The target is a bacterial Phage-Barnase-EndoU-ColicinE5/D-RelE like nuclease 2 domain-containing protein.

Target sequence: MDTVISVDGVPIRLTEERWFHIVENLDDMAGHYDDVLETVADPDLVLPGYRGSLIAVRNYGRKRYLFAIYRQVSCDDGFVITAYFDSKINRKRAIWKKT

Starting nanobody, numbered sequentially along the chain: DVQLVESGGGLVQAGGSLRVSCAASGRTSSTRAMGWFRQAPGKEREFVAAIFWAGGSTYYADSVKGRFTISRDSAKNTVYLQMNSLKPEDTAVYYCAATSATRISRIGKVDSYGYWGQGTQVTVSS

The two are predicted to dock like this:
């Protein structure tokens, strides 16, 4: 398990259980464990997600954006729910952008 | 590239207090955290404290918990280390360092820090 600090200063955990779930369901995520952590810690932008979750987005080139969905449970705790690559992004929905 | 300049070191009696500062000019968003390290004569550089720029989460070596406080002023790109209840064992050169490391487990590791100041001497007399 590894933990990074979100753009809001909240510790966000990526557990072994969540990582296995991600790669089990999304074959193209294998090998991108560190990229998920980096995306949460250093996104290009953050979007709102379902039921108060947050979506950190980072550009990995060639029209591939890594989307890391996470939840901030408190000011001191959060966790990664899932992650995936996509080529489409709605920047207008961003609630935080890297300057 | 970030440039780090420490100040505020000096001579202080045991039980006294001292505050050291680190100006981090040229800092960008890629600098995730700042750390203080120290090196006593004949010893290796050791972790003292670290702070993340986002959210201000702080981390301390066990030997300084409860006595030292790290803080930052993001508007001034400056990090502070308030050292209280100083002991002769705290005598060292104190270095400010900057890292792009994202993982909390890496924040206490010397090898995670790519930028270093020249250091400021802190001497605690018995």
């Amino acid at each position: 398990m590894d933990t990074v600090i979100s753009v809001d200063g909240v510790p966000i955990r990526l557990t072994e259980e969540r990582w296995f779930h991600i790669v089990e369901n999304l074959d193209d995520m294998a090998g991108h464990y560190d990229d998920v952590l980096e995306t949460v810690a250093d996104p290009d932008l953050v979007l709102p997600g379902y039921r108060g979750s947050l979506i950190a987005v980072r550009n990995y080139g060639r029209k591939r954006y890594l989307f890391a969905i996470y939840r901030q449970v408190s000011c001191d705790d959060g966790f990664v729910i899932t992650a995936y690559f996509d080529s489409k992004i709605n920047r207008k929905r961003a609630i935080w952008k890297k300057t | 590239d970030v440039q780090l300049v420490e100040s505020g070191g000096g001579l202080v009696q045991a039980g006294g207090s001292l505050r050291v500062s680190c100006a981090a000019s040229g800092r960008t968003s890629s600098t995730r955290a700042m750390g203080w390290f120290r090196q006593a004569p004949g010893k290796e550089r050791e972790f003292v404290a670290a702070i993340f720029w986002a959210g201000g989460s702080t981390y301390y070596a066990d030997s300084v918990k409860g006595r030292f406080t790290i803080s930052r002023d993001s508007a001034k790109n400056t990090v502070y280390l308030q050292m209280n209840s100083l002991k002769p064992e705290d005598t060292a050169v104190y270095y400010c360092a900057a890292t792009s490391a994202t993982r909390i487990s890496r924040i206490g590791k010397v090898d995670s820090y790519g930028y270093w100041g020249q250091g400021t001497q802190v001497t605690v007399s018995s």

All structures and binding outcomes described here were computed, not measured.

## Round 1: Ser29Arg

Ser29, in the binder's CDR1 loop, had no stable contact with the target. Ser29Arg left predicted binding about the same and was not kept. The longer arginine found no steady partner either.

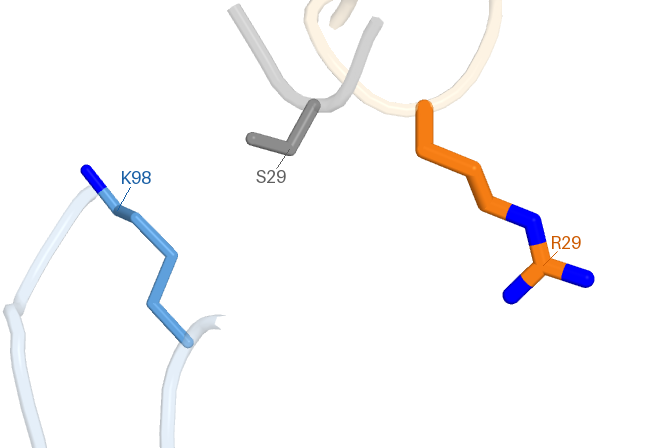
Ser29Arg near target Lys98, with the old side chain gray, the new one orange and the target blue. Dashes in these pictures mark polar contacts in a single prediction; the discussion ignores those that don't recur across predictions.

## Round 2: Arg103Tyr

Arg103 in CDR3 lay against target Asp34 and Leu37, forming a salt bridge with Asp34. Arg103Tyr was predicted to be tolerated, without gain, so arginine stayed. Tyrosine touched target Asp2 and Leu37 and hydrogen-bonded to Asp34, which may have offset the lost charge pair.

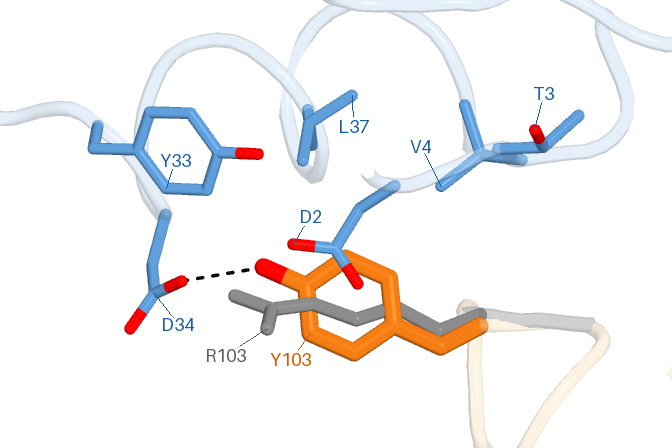
Arg103Tyr with target Asp2, Asp34 and Leu37.

## Round 3: Ala54Ser

Ala54 in CDR2 grazed target Ile5, Ser6, Val7 and Gly9. Ala54Ser gave a poorer predicted binder and was dropped. The variant could not be placed reliably on the target, perhaps because a hydroxyl is costly to bury without a partner.

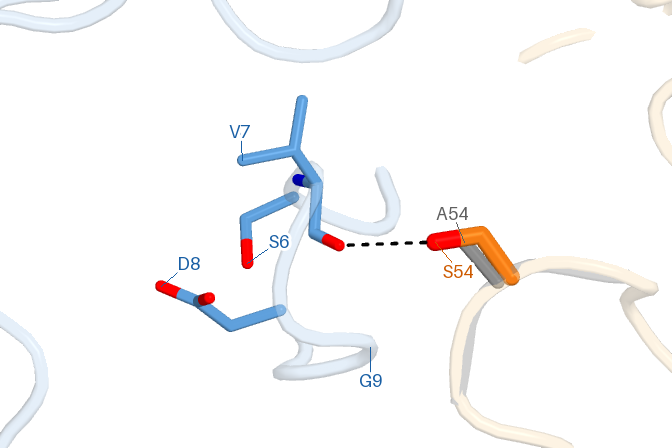
Ala54Ser beside target Ser6, Val7 and Gly9.

## Round 4: Ile104Val

Ile104 in CDR3 rested on target Thr3 and Ile5, sharing a backbone-to-backbone hydrogen bond with Thr3. Ile104Val was predicted to strengthen binding, and the variant became the current lead. Valine kept the same contacts, so they do not explain the gain; the smaller side chain may fit this target strand more comfortably.

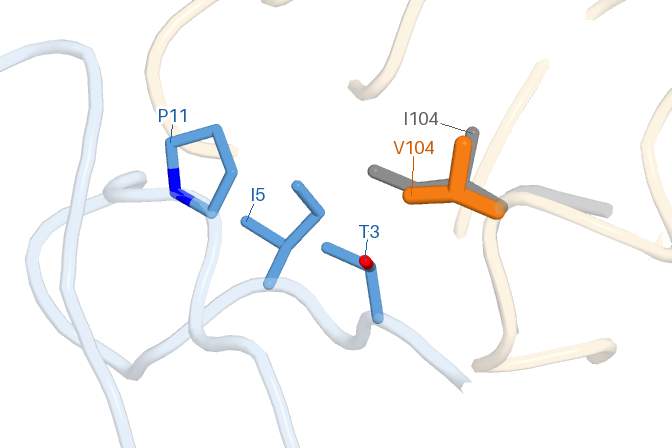
Ile104Val with target Thr3, Ile5 and Pro11.

## Round 5: Thr102Ala + Val104Met + Ser105Asn

Three CDR3 residues changed together. Thr102 had hydrogen-bonded to target Glu38 and touched Ala41, Val104 had held target Thr3 and Ile5, and Ser105 had brushed target Asp2. The combination was predicted to be severely damaging and was discarded. No dependable bound arrangement emerged. A lost hydroxyl or an oversized methionine could be responsible, but no single edit can be blamed.

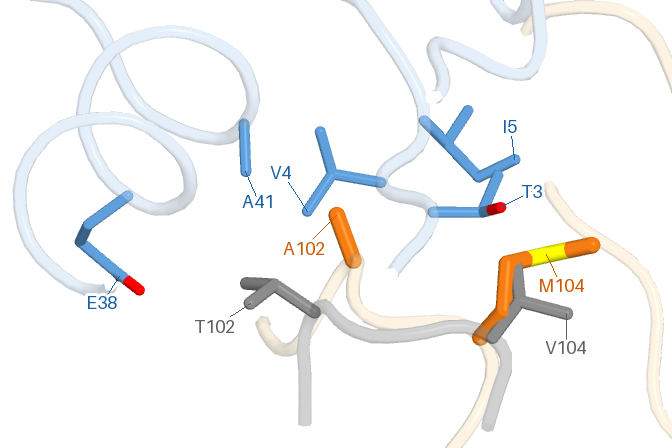
Thr102Ala + Val104Met with target Thr3, Ile5, Glu38 and Ala41.

## Round 6: Thr102Pro

Proline replaced binder Thr102, which met Glu38 and Ala41 on a target helix. The edit was predicted to weaken binding greatly, and threonine stayed. The binding mode became uncertain. Proline lacks both a hydroxyl and a backbone NH, and its ring may have distorted CDR3.

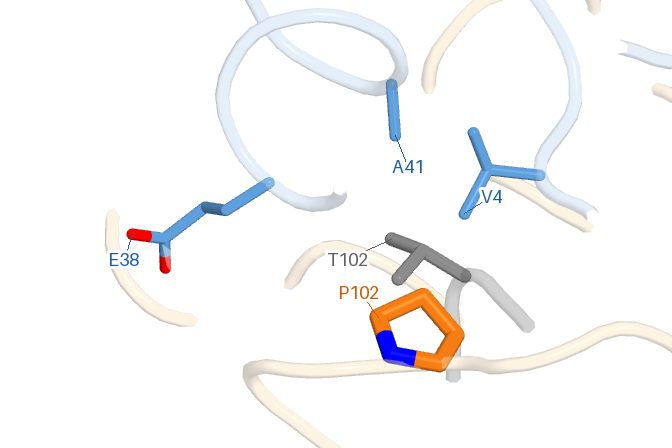
Thr102Pro with target Val4, Glu38 and Ala41.

## Round 7: Ser30Asn

Ser30 in CDR1 had no lasting target contact. Ser30Asn made little difference to predicted binding, leaving the current lead unchanged. Asparagine also failed to engage the target, which probably explains the tie.

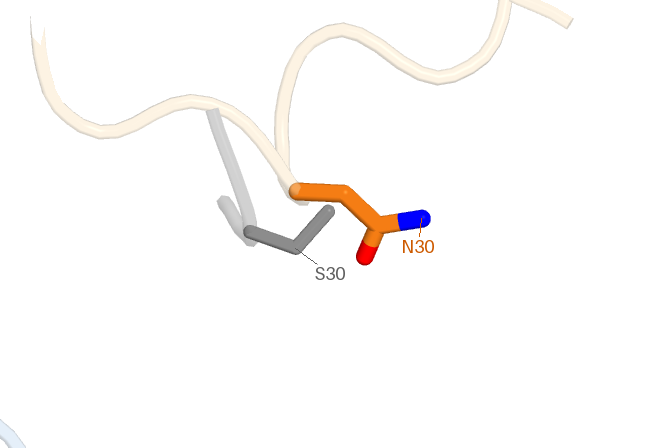
Ser30Asn, with no target residue close enough to draw.

## Round 8: Gly55Asp

Gly55 in CDR2 sat just within reach of target Gly9. The Gly55Asp variant was predicted to bind far more weakly and was set aside. It had no convincing placement. Aspartate may have crowded the target, been repelled by target Asp8, or strained a turn that needed glycine.

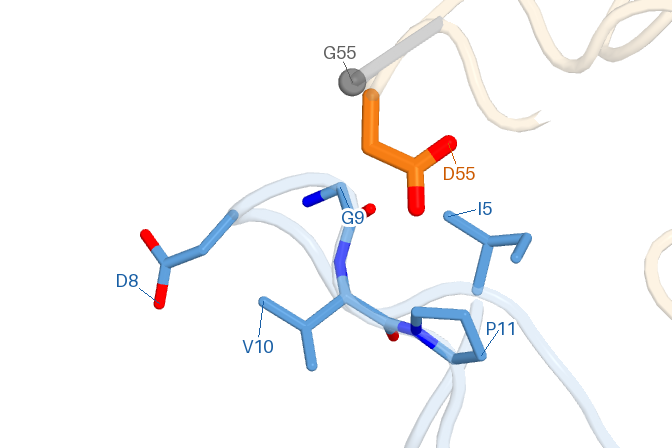
Gly55Asp laid onto the earlier design's pose, near target Asp8 and Gly9.

## Round 9: Ser30Asn + Arg32Leu + Phe52Tyr

Before these edits, binder Ser30 had no steady partner, Arg32 in CDR1 formed a salt bridge with target Asp42 and a hydrogen bond to the Ala41 backbone, and Phe52 in CDR2 leaned on target Ile5. The triple variant was a better predicted binder and became the current lead.

Asn30 hydrogen-bonded to target Lys98, Leu32 lay against target Asp42 without arginine's polar bonds, and Tyr52 stayed on target Ile5. Elsewhere, binder Ala54 settled against target Val7, and binder Thr102 traded its hydrogen bond with target Glu38 for packing. The interface seems to have shifted, though this round alone cannot apportion the credit.

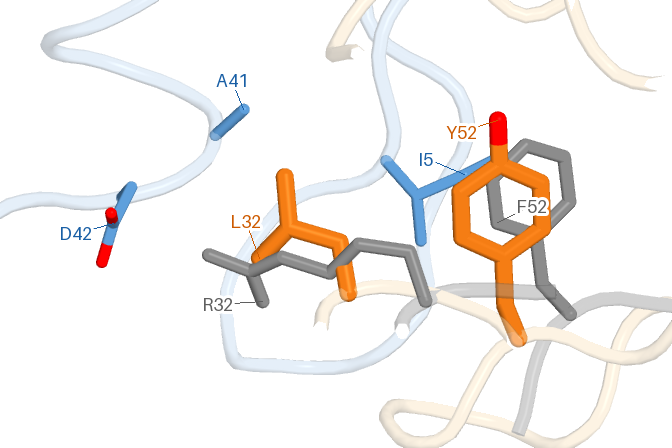
Arg32Leu + Phe52Tyr with target Ile5, Ala41 and Asp42.

## Round 10: Val104Ile

Binder Val104 now touched target Thr3, Val4 and Ile5, keeping its backbone bond to Thr3. Restoring isoleucine was predicted to diminish binding, so valine stayed. Isoleucine made the same contacts, and the agreement with round 4 suggests a subtle preference in size or shape.

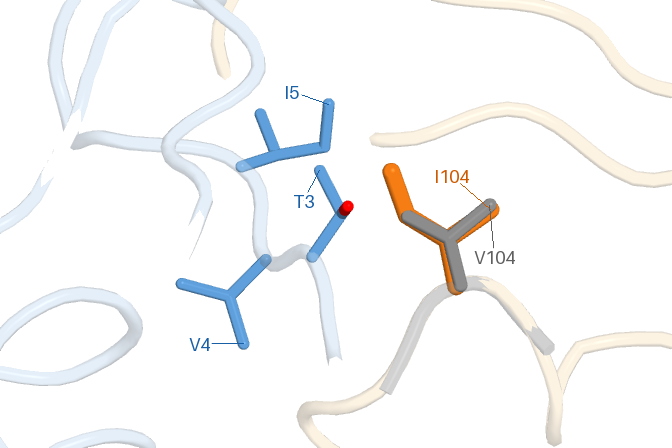
Val104Ile against target Thr3, Val4 and Ile5.

## Round 11: Arg103Gly

Arg103Gly removed a binder side chain that touched target Leu37 and formed salt bridges with target Asp2 and Asp34. The result was a much poorer predicted binder, which was not kept. No trustworthy complex was modelled. Since tyrosine had been tolerated here, lost packing or a floppier loop is a likelier cause than lost charge.

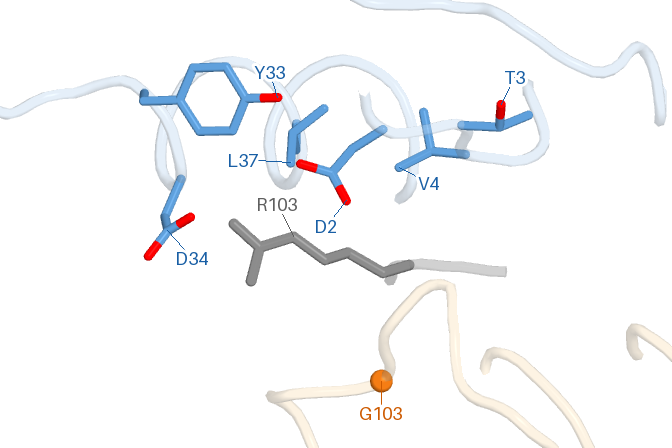
Arg103Gly laid onto the earlier design's pose, with target Asp2, Asp34 and Leu37.

## Round 12: Tyr52Glu + Arg103Tyr + Val104Asp

Binder Tyr52 and Val104 both covered target Ile5, while Arg103 reached target Asp2, Asp34 and Leu37. Replacing all three was predicted to diminish binding sharply, and the current lead stood. The variant's position on the target was unresolved. Two carboxylates beside hydrophobic Ile5, on an already acidic surface, are a plausible cause, although neither was tested alone.

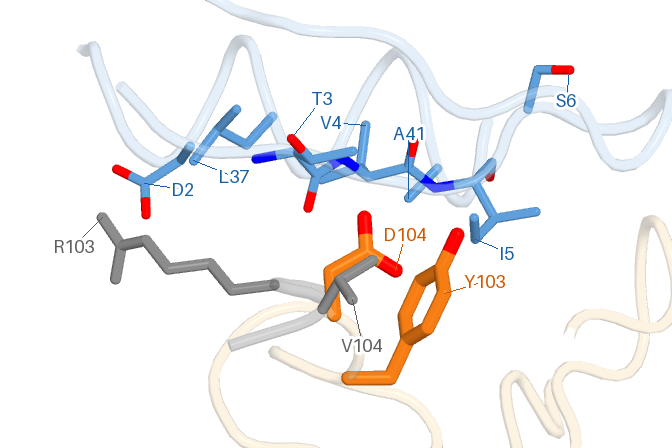
Arg103Tyr + Val104Asp laid onto the earlier design's pose, with target Asp2, Thr3, Ile5 and Leu37.

## Round 13: Asn30Ser

Binder Asn30 hydrogen-bonded to target Lys98. Reverting it to serine was predicted to be neutral, and asparagine remained. Serine only skimmed target Asp42 and Lys98, suggesting that the hydrogen bond had contributed little in round 9.

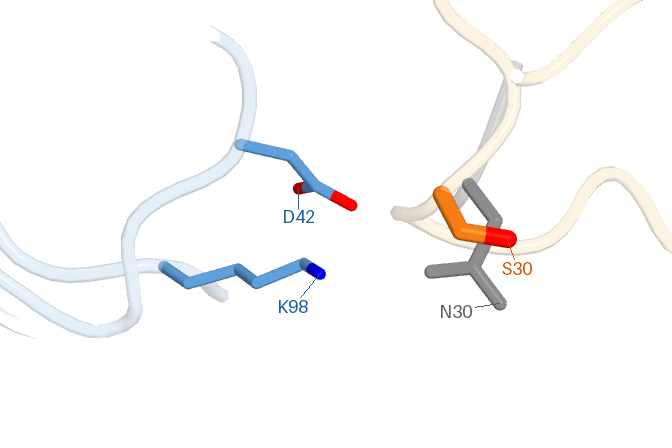
Asn30Ser near target Asp42 and Lys98.

## Round 14: Arg103Val

Valine took the place of binder Arg103, the partner of target Asp2, Asp34 and Leu37. The variant was predicted to bind about as tightly as the current lead, which kept arginine. Valine retained only packing against target Asp2. The salt bridges thus appeared dispensable, provided a side chain still occupied the position.

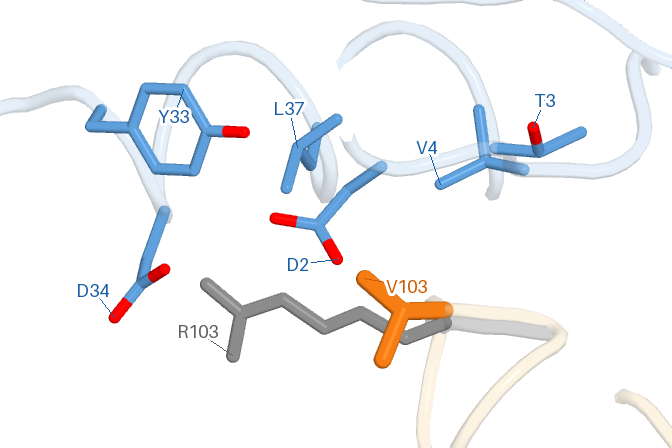
Arg103Val with target Asp2, Asp34 and Leu37.

## Round 15: Ser29Arg

In the current lead, binder Ser29 made glancing contact with target Lys98. Ser29Arg was predicted to boost binding and was carried forward. Arginine lay against target Thr99 and hydrogen-bonded to it. The same edit had been neutral in round 1, so the intervening changes may have brought the target's C-terminus within reach.

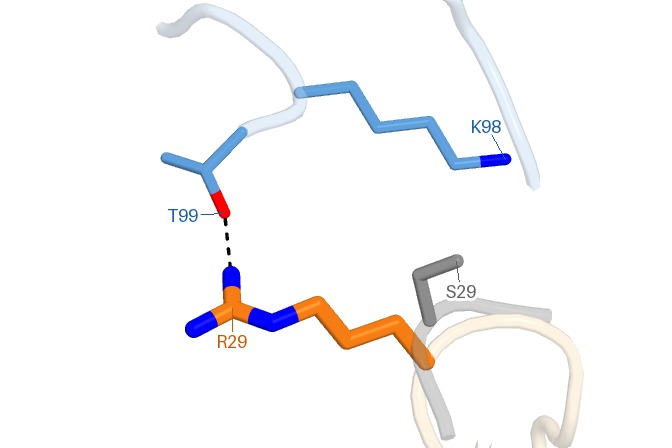
Ser29Arg with target Lys98 and Thr99.

## Round 16: Ser57Leu

Ser57 in CDR2 lightly touched target Ile5 and Gly9. Ser57Leu was predicted to be advantageous and joined the current lead. Leucine rested on target Pro11, probably extending the nonpolar contact around Ile5 to a ring that serine was too short to cover.

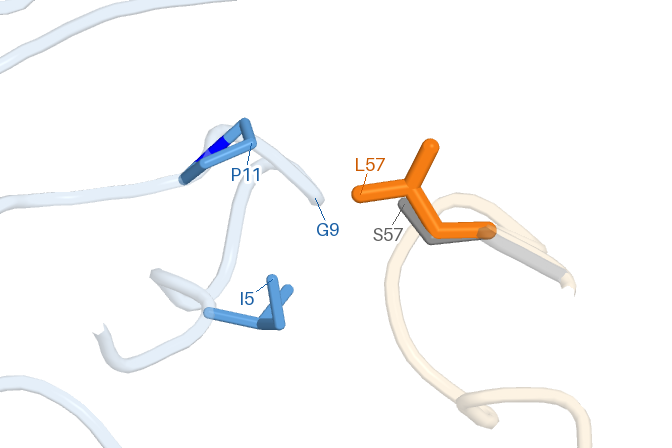
Ser57Leu with target Ile5, Gly9 and Pro11.

## Round 17: Tyr52Phe

Tyr52Phe removed the hydroxyl from the binder ring lying on target Ile5. This was predicted to weaken binding, so tyrosine stayed. Phenylalanine still touched Ile5, leaving the hydroxyl's benefit unexplained by the contacts. The reversal does suggest that Phe52Tyr supplied some of the gain in round 9.

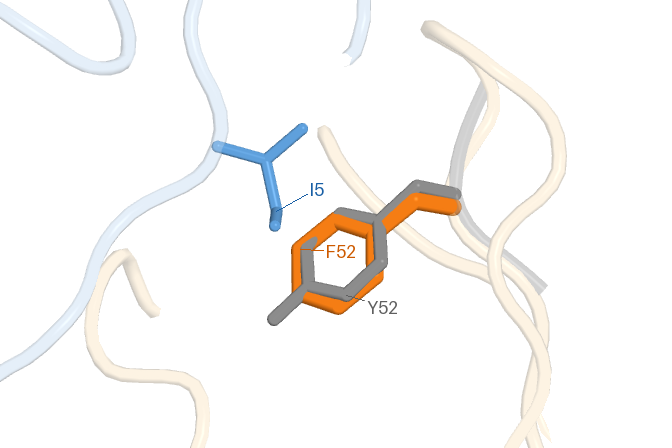
Tyr52Phe against target Ile5.

## The final design and what the target wants

The best design came from round 16 and carried Ser29Arg + Ser30Asn + Arg32Leu + Phe52Tyr + Ser57Leu + Ile104Val. It was a far better predicted binder than the starting nanobody, with a confidently modelled interface.

Final sequence: DVQLVESGGGLVQAGGSLRVSCAASGRTRNTLAMGWFRQAPGKEREFVAAIYWAGGLTYYADSVKGRFTISRDSAKNTVYLQMNSLKPEDTAVYYCAATSATRVSRIGKVDSYGYWGQGTQVTVSS

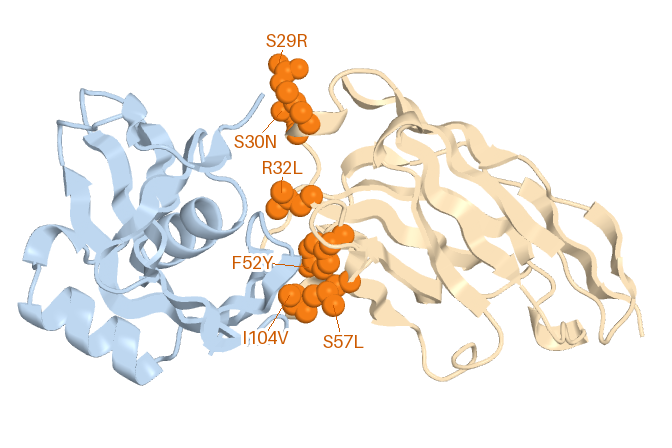
The final complex, with the target pale blue, the binder pale orange and side chains that differ from the start as orange spheres.

The predictions favor a binder that covers target Thr3 to Val7 and nearby Pro11 with closely fitting, mostly nonpolar side chains. Binder position 104 pairs its backbone with target Thr3 and prefers valine to isoleucine. Position 52 prefers tyrosine to phenylalanine over target Ile5, and leucine at 57 reaches target Pro11. Alanine at 54 and glycine at 55 are best left alone.

Along the target helix, the predictions favor threonine at 102 and a side chain at 103, where arginine, tyrosine and valine all served. In CDR1, leucine at 32 is compatible with target Asp42 but was never tested alone, and position 30 accepts serine or asparagine. Arginine at 29 helped only after other edits, and its contact with target Thr99 was not among the final design's main ones.

The predictions argue against proline at 102, glycine at 103, serine at 54 and aspartate at 55. Acidic residues at 52 and 104, and methionine at 104, are also suspect, though they were tried only alongside other edits.